# Antibody variants against the mannitol-specific EIIB domain

The target was the PTS EIIB type-2 domain of the PTS system mannitol-specific EIICB component from Mycoplasma pneumoniae.

Target sequence: SQVTFVCDAGMGSSTMGAAIFRKELKNQNIEDITVINKAIVDLKDEKVIITISQLYDRVKAKRADATIYTINQFLDKQGYLTIIEKIKNEKN

Starting antibody Fv, numbered sequentially along each chain: VH: QVQLQESGPGLVKPSQTLSLTCSFSGFSFSTRGVGLGWIRQPSGKGLEWLAHISSKDSKYYNPSLKSRLTISKDTSKNQVSLKITSVTAADTAVYFCARNDFDRPGLSSWGQGTLVTVSS VL: DIQMTQSTSSLSASVGDRVTITCRASQSVDLLVNWYQQKPGKAVKLLIYWASRLASGVPSRFSGSGSGTDYTLTISSLQQEDFATYFCQQGILVPVTFGQGTKLEIK

Predicted structure:
Amino acid sequence: SQVTFVCDAGMGSSTMGAAIFRKELKNQNIEDITVINKAIVDLKDEKVIITISQLYDRVKAKRADATIYTINQFLDKQGYLTIIEKIKNEKN
Amino acid sequence: QVQLQESGPGLVKPSQTLSLTCSFSGFSFSTRGVGLGWIRQPSGKGLEWLAHISSKDSKYYNPSLKSRLTISKDTSKNQVSLKITSVTAADTAVYFCARNDFDRPGLSSWGQGTLVTVSS
Amino acid sequence: DIQMTQSTSSLSASVGDRVTITCRASQSVDLLVNWYQQKPGKAVKLLIYWASRLASGVPSRFSGSGSGTDYTLTISSLQQEDFATYFCQQGILVPVTFGQGTKLEIK
């Protein structure tokens, strides 16, 4: 499955968050999730999205049928742990 | 070494199109996460971001200027270009290009800038 | 648009002084604040990225801090070569925006 980190300006904010998320996936021995990064302007058919609260409305407008998780900031490790648990529970 | 150099017309008359070129060396634009952008600075004033373009051809424009701006790249020439249509005296500024990396925050390398004057 | 405000446009200091330059964002910028140094006749130089991380080749006397809307650049012991104009910049939302600049002058 694929999780897409979404930023606005393409200036590195989502890449730091994606790195933290990948590390937590590895720590939990989760190998079936591919993490990618995209700017809002590049969104097309992504199904599972992580972004910051400020971008939610704009991401939702472009990807209304996607599952969108929000965090308050891209360096929010605890937010990522919560999201990982939600994803694991959806696979049950 | 990363190097960026702007070139432009120096003087442009009002209502014309301003064309700028950033020539770069020391890195490959085909590398994932690399981008280049344009920033301008009117005399005695602050910096205004105009646009940037990524290696994947994603284009980002300042919304206040978007209808007048076109950014493009030519990877075979190691160049990124910016066009600004319908210029006025308000477009007189030093124009900088700068390297933007998708995976590292900040404009890591800048050119020296090129002055463009819009005058009758 | 996110407005970045540097309330001080010009600051006088002496070599050896500790200098602090402030920057306020009109809304939270998620630590994506960068600081730049501009000198006449030279390329603009990235000093600090992601609010507090030192860019390559930048002396350790430069540091950055902040969170939410309030960010600072600090020069712990000012050197002759540090007299320049300093800009903060947010890159979290389009348009990318800069502070107006703070010119650091010799006293």

All structures and binding effects were computed rather than measured.

## Candidate 1

The starting design served as the first template. The mutation was L to W at heavy position 107, where the leucine lay against target M11. In simulations of the complex, the variant was predicted to bind about as favorably as the template, which was kept. The tryptophan still met M11, suggesting that the site had room for a larger hydrophobic group but gained little from it.

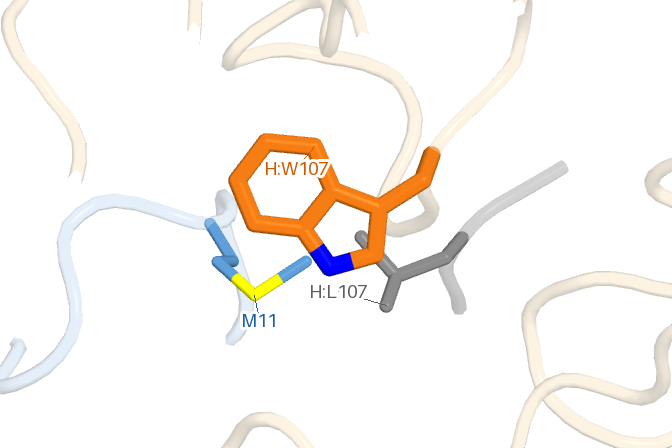
L to W at heavy position 107 beside target M11, with the old side chain gray, the new one orange and the target residue blue. Only one of the repeated predictions is pictured each time, with dashes for its possible hydrogen bonds; the text counts only contacts that most of the models share.

## Candidate 2

The mutation was H to I at heavy position 52. The histidine touched target M11 and hydrogen-bonded to the backbone of target A9. Predicted engagement of the target waned sharply, and the template stayed. The complex could not be modelled reliably, so isoleucine's branched shape and lack of a hydrogen-bonding side chain remained only possible causes.

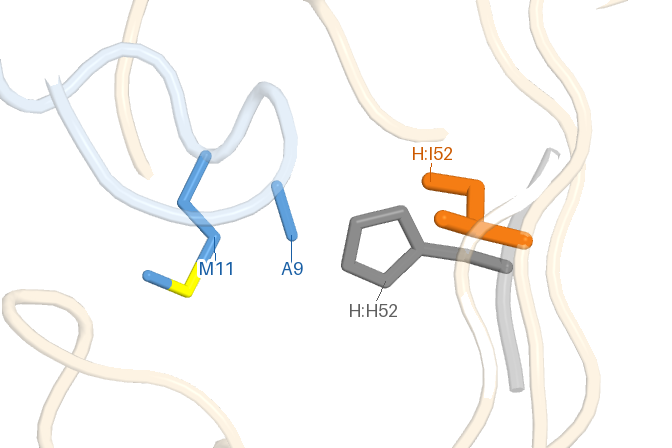
H to I at heavy position 52, with target A9 and M11.

## Candidate 3

The mutation was L to Y at light position 93, where the leucine rested on target L55. The variant's predicted affinity sank below that of the template, so leucine was retained. The tyrosine reached target I52 and Q54 as well as L55, but heavy Y60, N100 and F102 each lost a contact, while F102 made others. The larger ring may have shifted the fit across the interface.

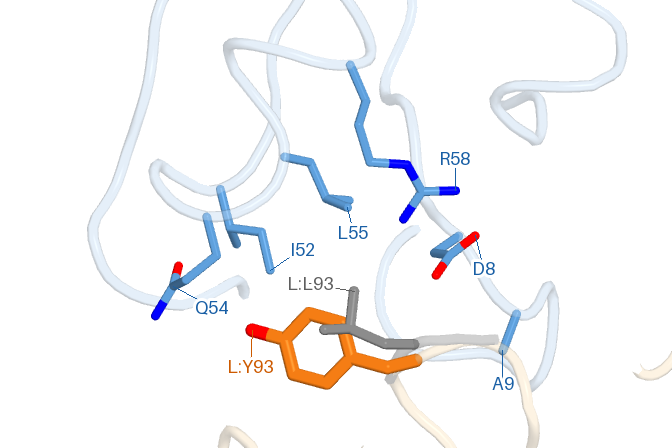
L to Y at light position 93, with target residues including I52, Q54 and L55.

## Candidate 4

The mutation was S to G at light position 28, where the serine only grazed target Q54. Once it was made, the binder was expected to grip about as tightly as the template, which was kept. Glycine grazed Q54 too, so the serine side chain probably contributed little.

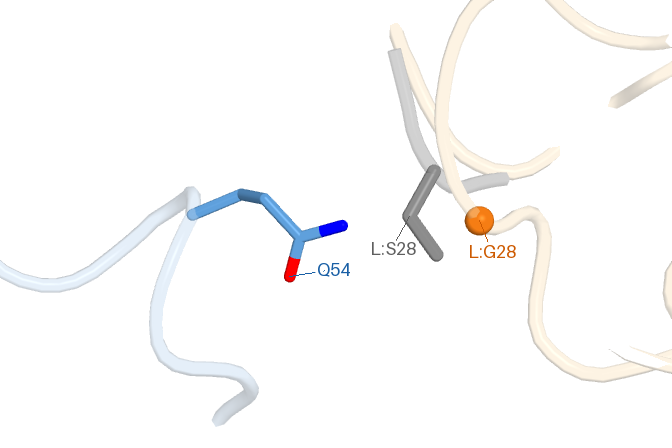
S to G at light position 28, with target Q54.

## Candidate 5

This candidate combined S to R at heavy position 58, F to L at heavy 102, D to E at heavy 103 and L to S at light 93. Heavy S58 hydrogen-bonded to target D42, and heavy F102 covered target C7, G10, N37 and K38 while pairing backbones with G12. Heavy D103 brushed target T15, and light L93 met target L55.

The modelled grip was far looser than before, and the template stayed. No dependable structure emerged, and no single mutation could be blamed.

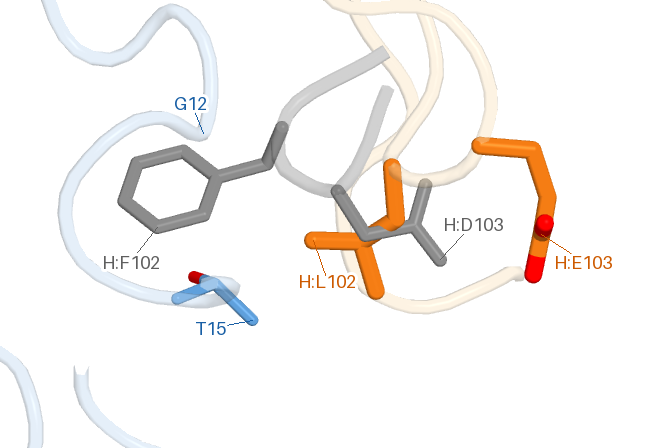
F to L at heavy position 102 and D to E at heavy 103, with target G12 and T15 and the old binder laid onto the new pose.

## Candidate 6

This candidate combined S to R at heavy position 54, Y to D at heavy 60, L to F at heavy 107 and L to I at light 32. Heavy S54 had no lasting contact, whereas heavy Y60 lay across target A9, G10, A39 and V41. Heavy L107 touched target M11, and light L32 touched target S13.

The variant was predicted to bind far more favorably and became the template. Heavy R54 hydrogen-bonded to the backbone of target A9, a bond that heavy H52 lost. Heavy F107 stayed on target M11, and light I32 reached target M16 as well as S13. Heavy D103, though unmutated, gained hydrogen bonds to target G10 and T15.

A closer hydrophobic fit around the methionines may have helped, but no mutation was tested alone. Heavy D60 sat near the like charge of target D8 and could have been a cost that the others outweighed.

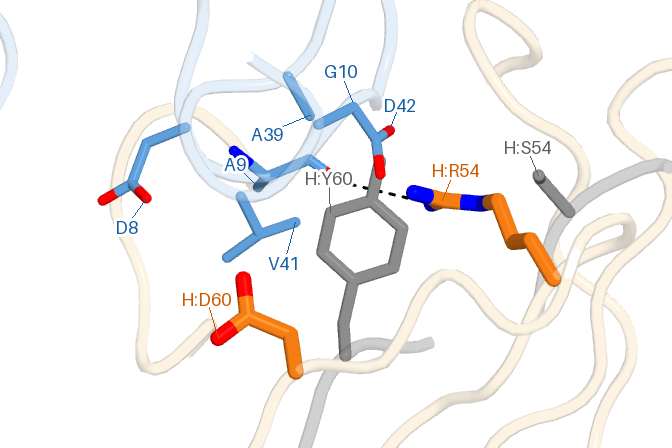
Y to D at heavy position 60 and S to R at heavy 54, with target D8, A9, G10, A39, V41 and D42.

## Candidate 7

This candidate combined F to R at heavy position 102, D to T at heavy 103, G to L at heavy 106 and D to W at light 30. Heavy F102 covered target C7, G10 and N37 through A39, heavy D103 bonded to target G10 and T15, and heavy G106 skimmed target M11. Light D30 touched target Q73 and hydrogen-bonded to the backbone of target F74.

Predicted engagement waned greatly, and the template was kept. The binding geometry was too uncertain to interpret, although replacing both heavy F102 and D103 plausibly removed important contacts.

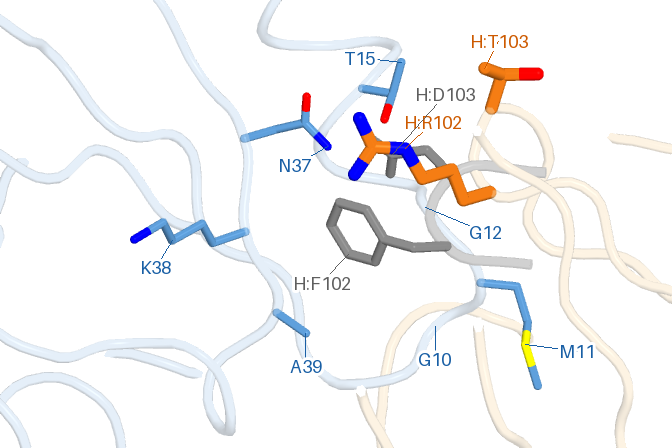
F to R at heavy position 102 and D to T at heavy 103, with target residues including G10, T15, N37 and K38.

## Candidate 8

The mutation was S to N at light position 28, where the serine now lay just within reach of target Q73. Predicted affinity stayed about level with the template, so serine remained. The asparagine hydrogen-bonded to Q73, but a bond at the rim of an interface may merely replace one with water.

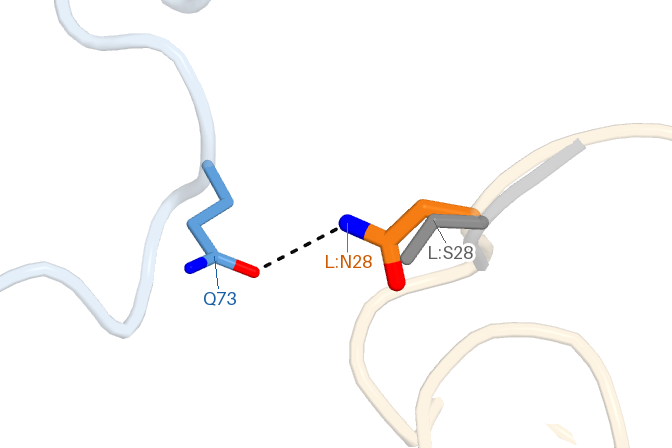
S to N at light position 28, with target Q73.

## Candidate 9

The mutation was I to L at light position 92, where the isoleucine sat against target I52. With the mutation in place, the binder was expected to grip slightly more tightly, and it became the template. Leucine kept I52 and also reached target F74. Moving the branch one carbon outward probably suited this hydrophobic patch a little better.

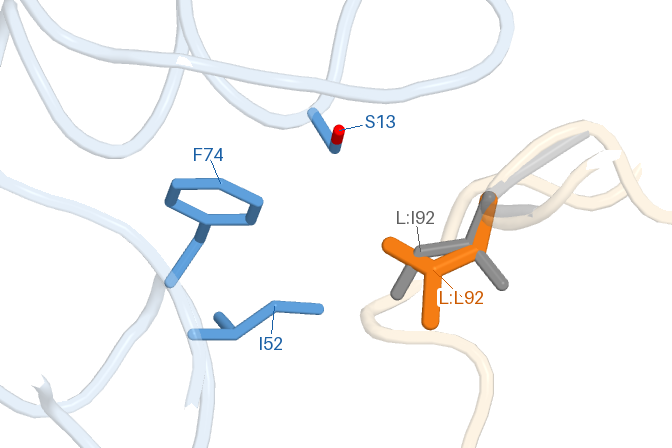
I to L at light position 92, with target S13, I52 and F74.

## Candidate 10

This candidate combined S to T at heavy position 58, D to S at heavy 60, D to Y at heavy 103 and V to T at light 94. Heavy S58 bonded to target D42, heavy D60 lay near target D8, and heavy D103 bonded to target G10 and T15. Light V94 touched target D8 and A9, with a backbone hydrogen bond to D8.

The computed grip was far looser than before, and the template stayed. Both threonines preserved the old contacts and added to them, and heavy S60 removed the charge conflict. Heavy Y103, however, only brushed target T15 and N37. Loss of the aspartate's hydrogen bonds was a likely contributor, though this combination could not isolate it.

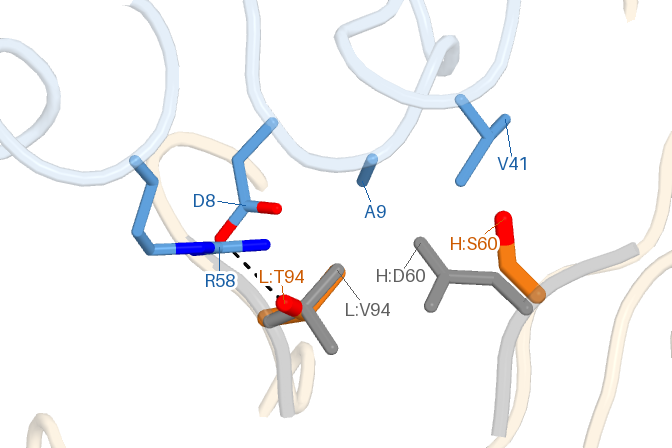
V to T at light position 94 and D to S at heavy 60, with target D8, A9, V41 and R58.

## Candidate 11

The mutation was S to K at heavy position 58, where the serine hydrogen-bonded to target D42. The variant was predicted to bind less favorably than the template and was set aside. Lysine leaned against D42 without forming a hydrogen bond or salt bridge. Despite its complementary charge, it was probably too long for the gap.

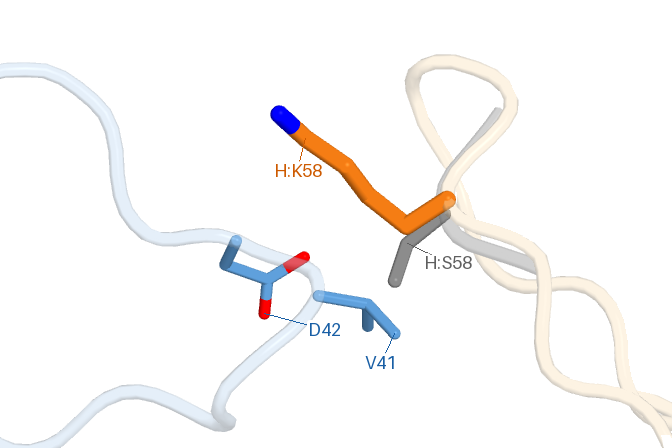
S to K at heavy position 58, with target V41 and D42.

## Candidate 12

The mutation was F to Q at heavy position 102, where the phenylalanine covered target G10 and the strand residues C7, N37, K38 and A39. Predicted engagement waned steeply, and the template was kept. Glutamine lost all that packing and made only a backbone hydrogen bond with target G12. A flexible polar side chain apparently could not replace the broad, flat ring.

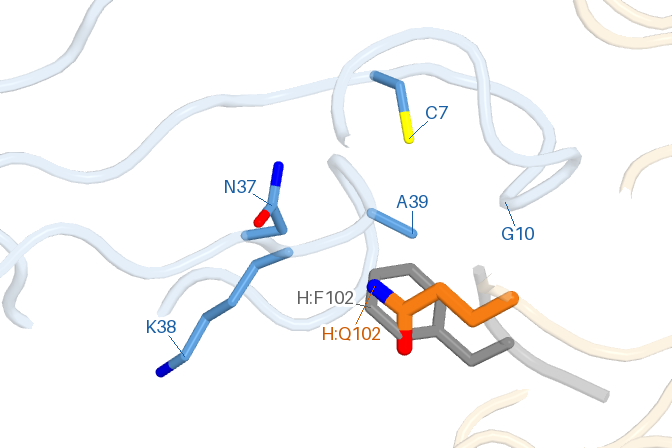
F to Q at heavy position 102, with target C7, G10, N37, K38 and A39.

## Candidate 13

The mutation was D to T at heavy position 103. The aspartate paired backbones with target G10 and hydrogen-bonded to target T15. Predicted affinity sank far below that of the template, so aspartate remained. Threonine made no lasting contact, and neighboring heavy N100 and F102 lost target M11 and N37, respectively. The aspartate may have steadied this loop, with its negative charge suiting the start of the helix that carries T15.

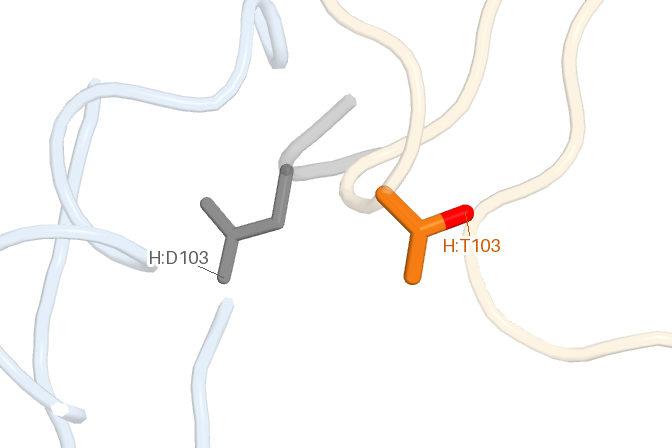
D to T at heavy position 103, with the old binder laid onto the new pose and no target residue near enough to draw.

## Candidate 14

The mutation was R to K at heavy position 104, where the arginine only skimmed target G10 and M11. Once it was made, the binder was expected to grip slightly more tightly, and it became the template. Lysine skimmed the same residues, so the contacts did not explain the gain.

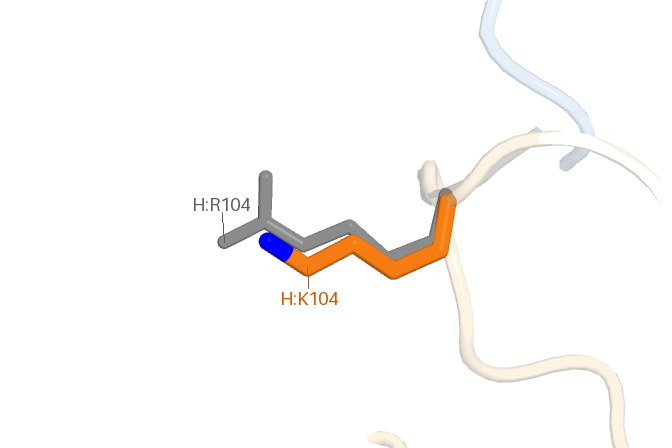
R to K at heavy position 104, with no target residue near enough to draw.

## Candidate 15

The mutation was R to N at heavy position 54, where the arginine hydrogen-bonded to the backbone of target A9. The modelled grip was scarcely tighter or looser than before, and arginine was retained. Asparagine bonded to target D42 instead, while heavy S58 gained a bond to the backbone of target V41. These probably made up for the lost contact.

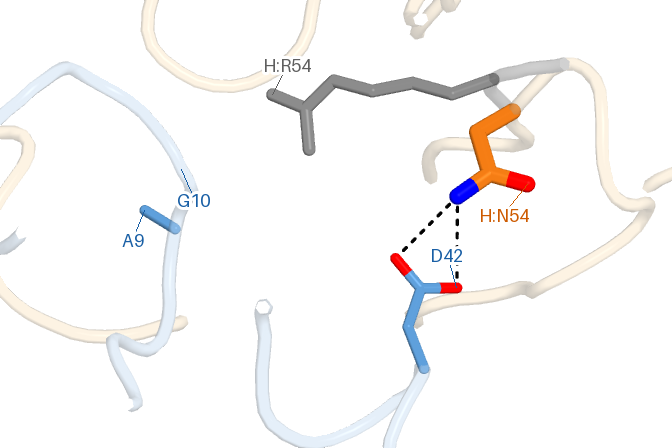
R to N at heavy position 54, with target A9, G10 and D42.

## Candidate 16

The mutation was again F to Q at heavy position 102, now on the template carrying heavy K104. The phenylalanine still covered target C7, G10 and N37 through A39. In simulations, the variant was predicted to bind far less favorably, and the template stayed. Glutamine made only a backbone hydrogen bond to target T15, and heavy D103 lost its bonds to target G10 and T15. The ring may therefore have helped position its neighbor as well.

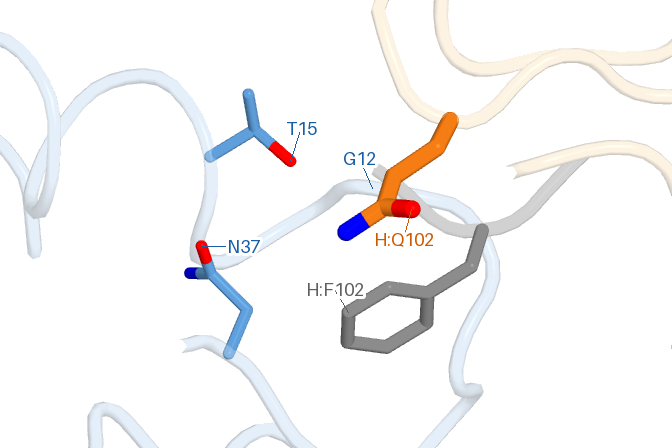
F to Q at heavy position 102, with target G12, T15 and N37 and the old binder laid onto the new pose.

## Candidate 17

The mutation was G to D at light position 91, where the glycine lightly touched target A9 and M11. Predicted engagement waned sharply, and the template was kept. The aspartate pressed against M11, and heavy F102 lost target C7 and A39. Added bulk and charge beside the hydrophobic methionine probably disturbed the fit.

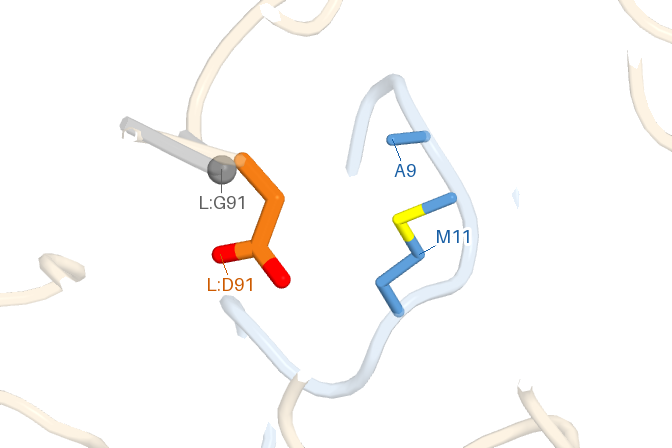
G to D at light position 91, with target A9 and M11.

## The final design and what the target wants

Candidate 14 was the best overall, with predicted binding far more favorable than at the start. It carried heavy R54, D60, K104 and F107, together with light I32 and L92.

Final sequence: VH: QVQLQESGPGLVKPSQTLSLTCSFSGFSFSTRGVGLGWIRQPSGKGLEWLAHIRSKDSKDYNPSLKSRLTISKDTSKNQVSLKITSVTAADTAVYFCARNDFDKPGFSSWGQGTLVTVSS VL: DIQMTQSTSSLSASVGDRVTITCRASQSVDLIVNWYQQKPGKAVKLLIYWASRLASGVPSRFSGSGSGTDYTLTISSLQQEDFATYFCQQGLLVPVTFGQGTKLEIK

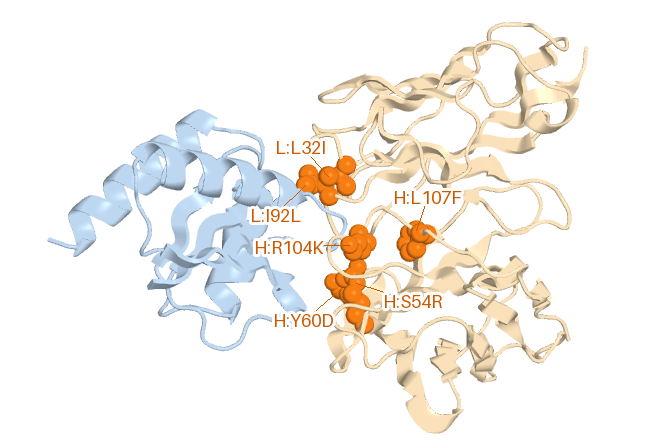
The final complex, with the target pale blue, the binder pale orange and side chains that differ from the start as orange spheres.

The predictions most clearly favored phenylalanine at heavy 102, spread over the target's strand residues, and aspartate at heavy 103, bonded to target G10 and T15. The favored design surrounded target M11 and M16 with hydrophobic side chains, including heavy F107 and light I32, W50 and V96. Leucines at light 92 and 93 suited target I52, F74 and L55, and a short hydroxyl side chain at heavy 58 suited target D42. Light 28 and heavy 54 tolerated change, and lysine had a slight edge over arginine at heavy 104.

The predictions disfavored glutamine at heavy 102, threonine at heavy 103, isoleucine in place of heavy H52 and aspartate in place of light G91. They also disfavored, less strongly, lysine at heavy 58 and tyrosine at light 93, where neither an opposite charge nor extra contacts outweighed the fit of the smaller side chain.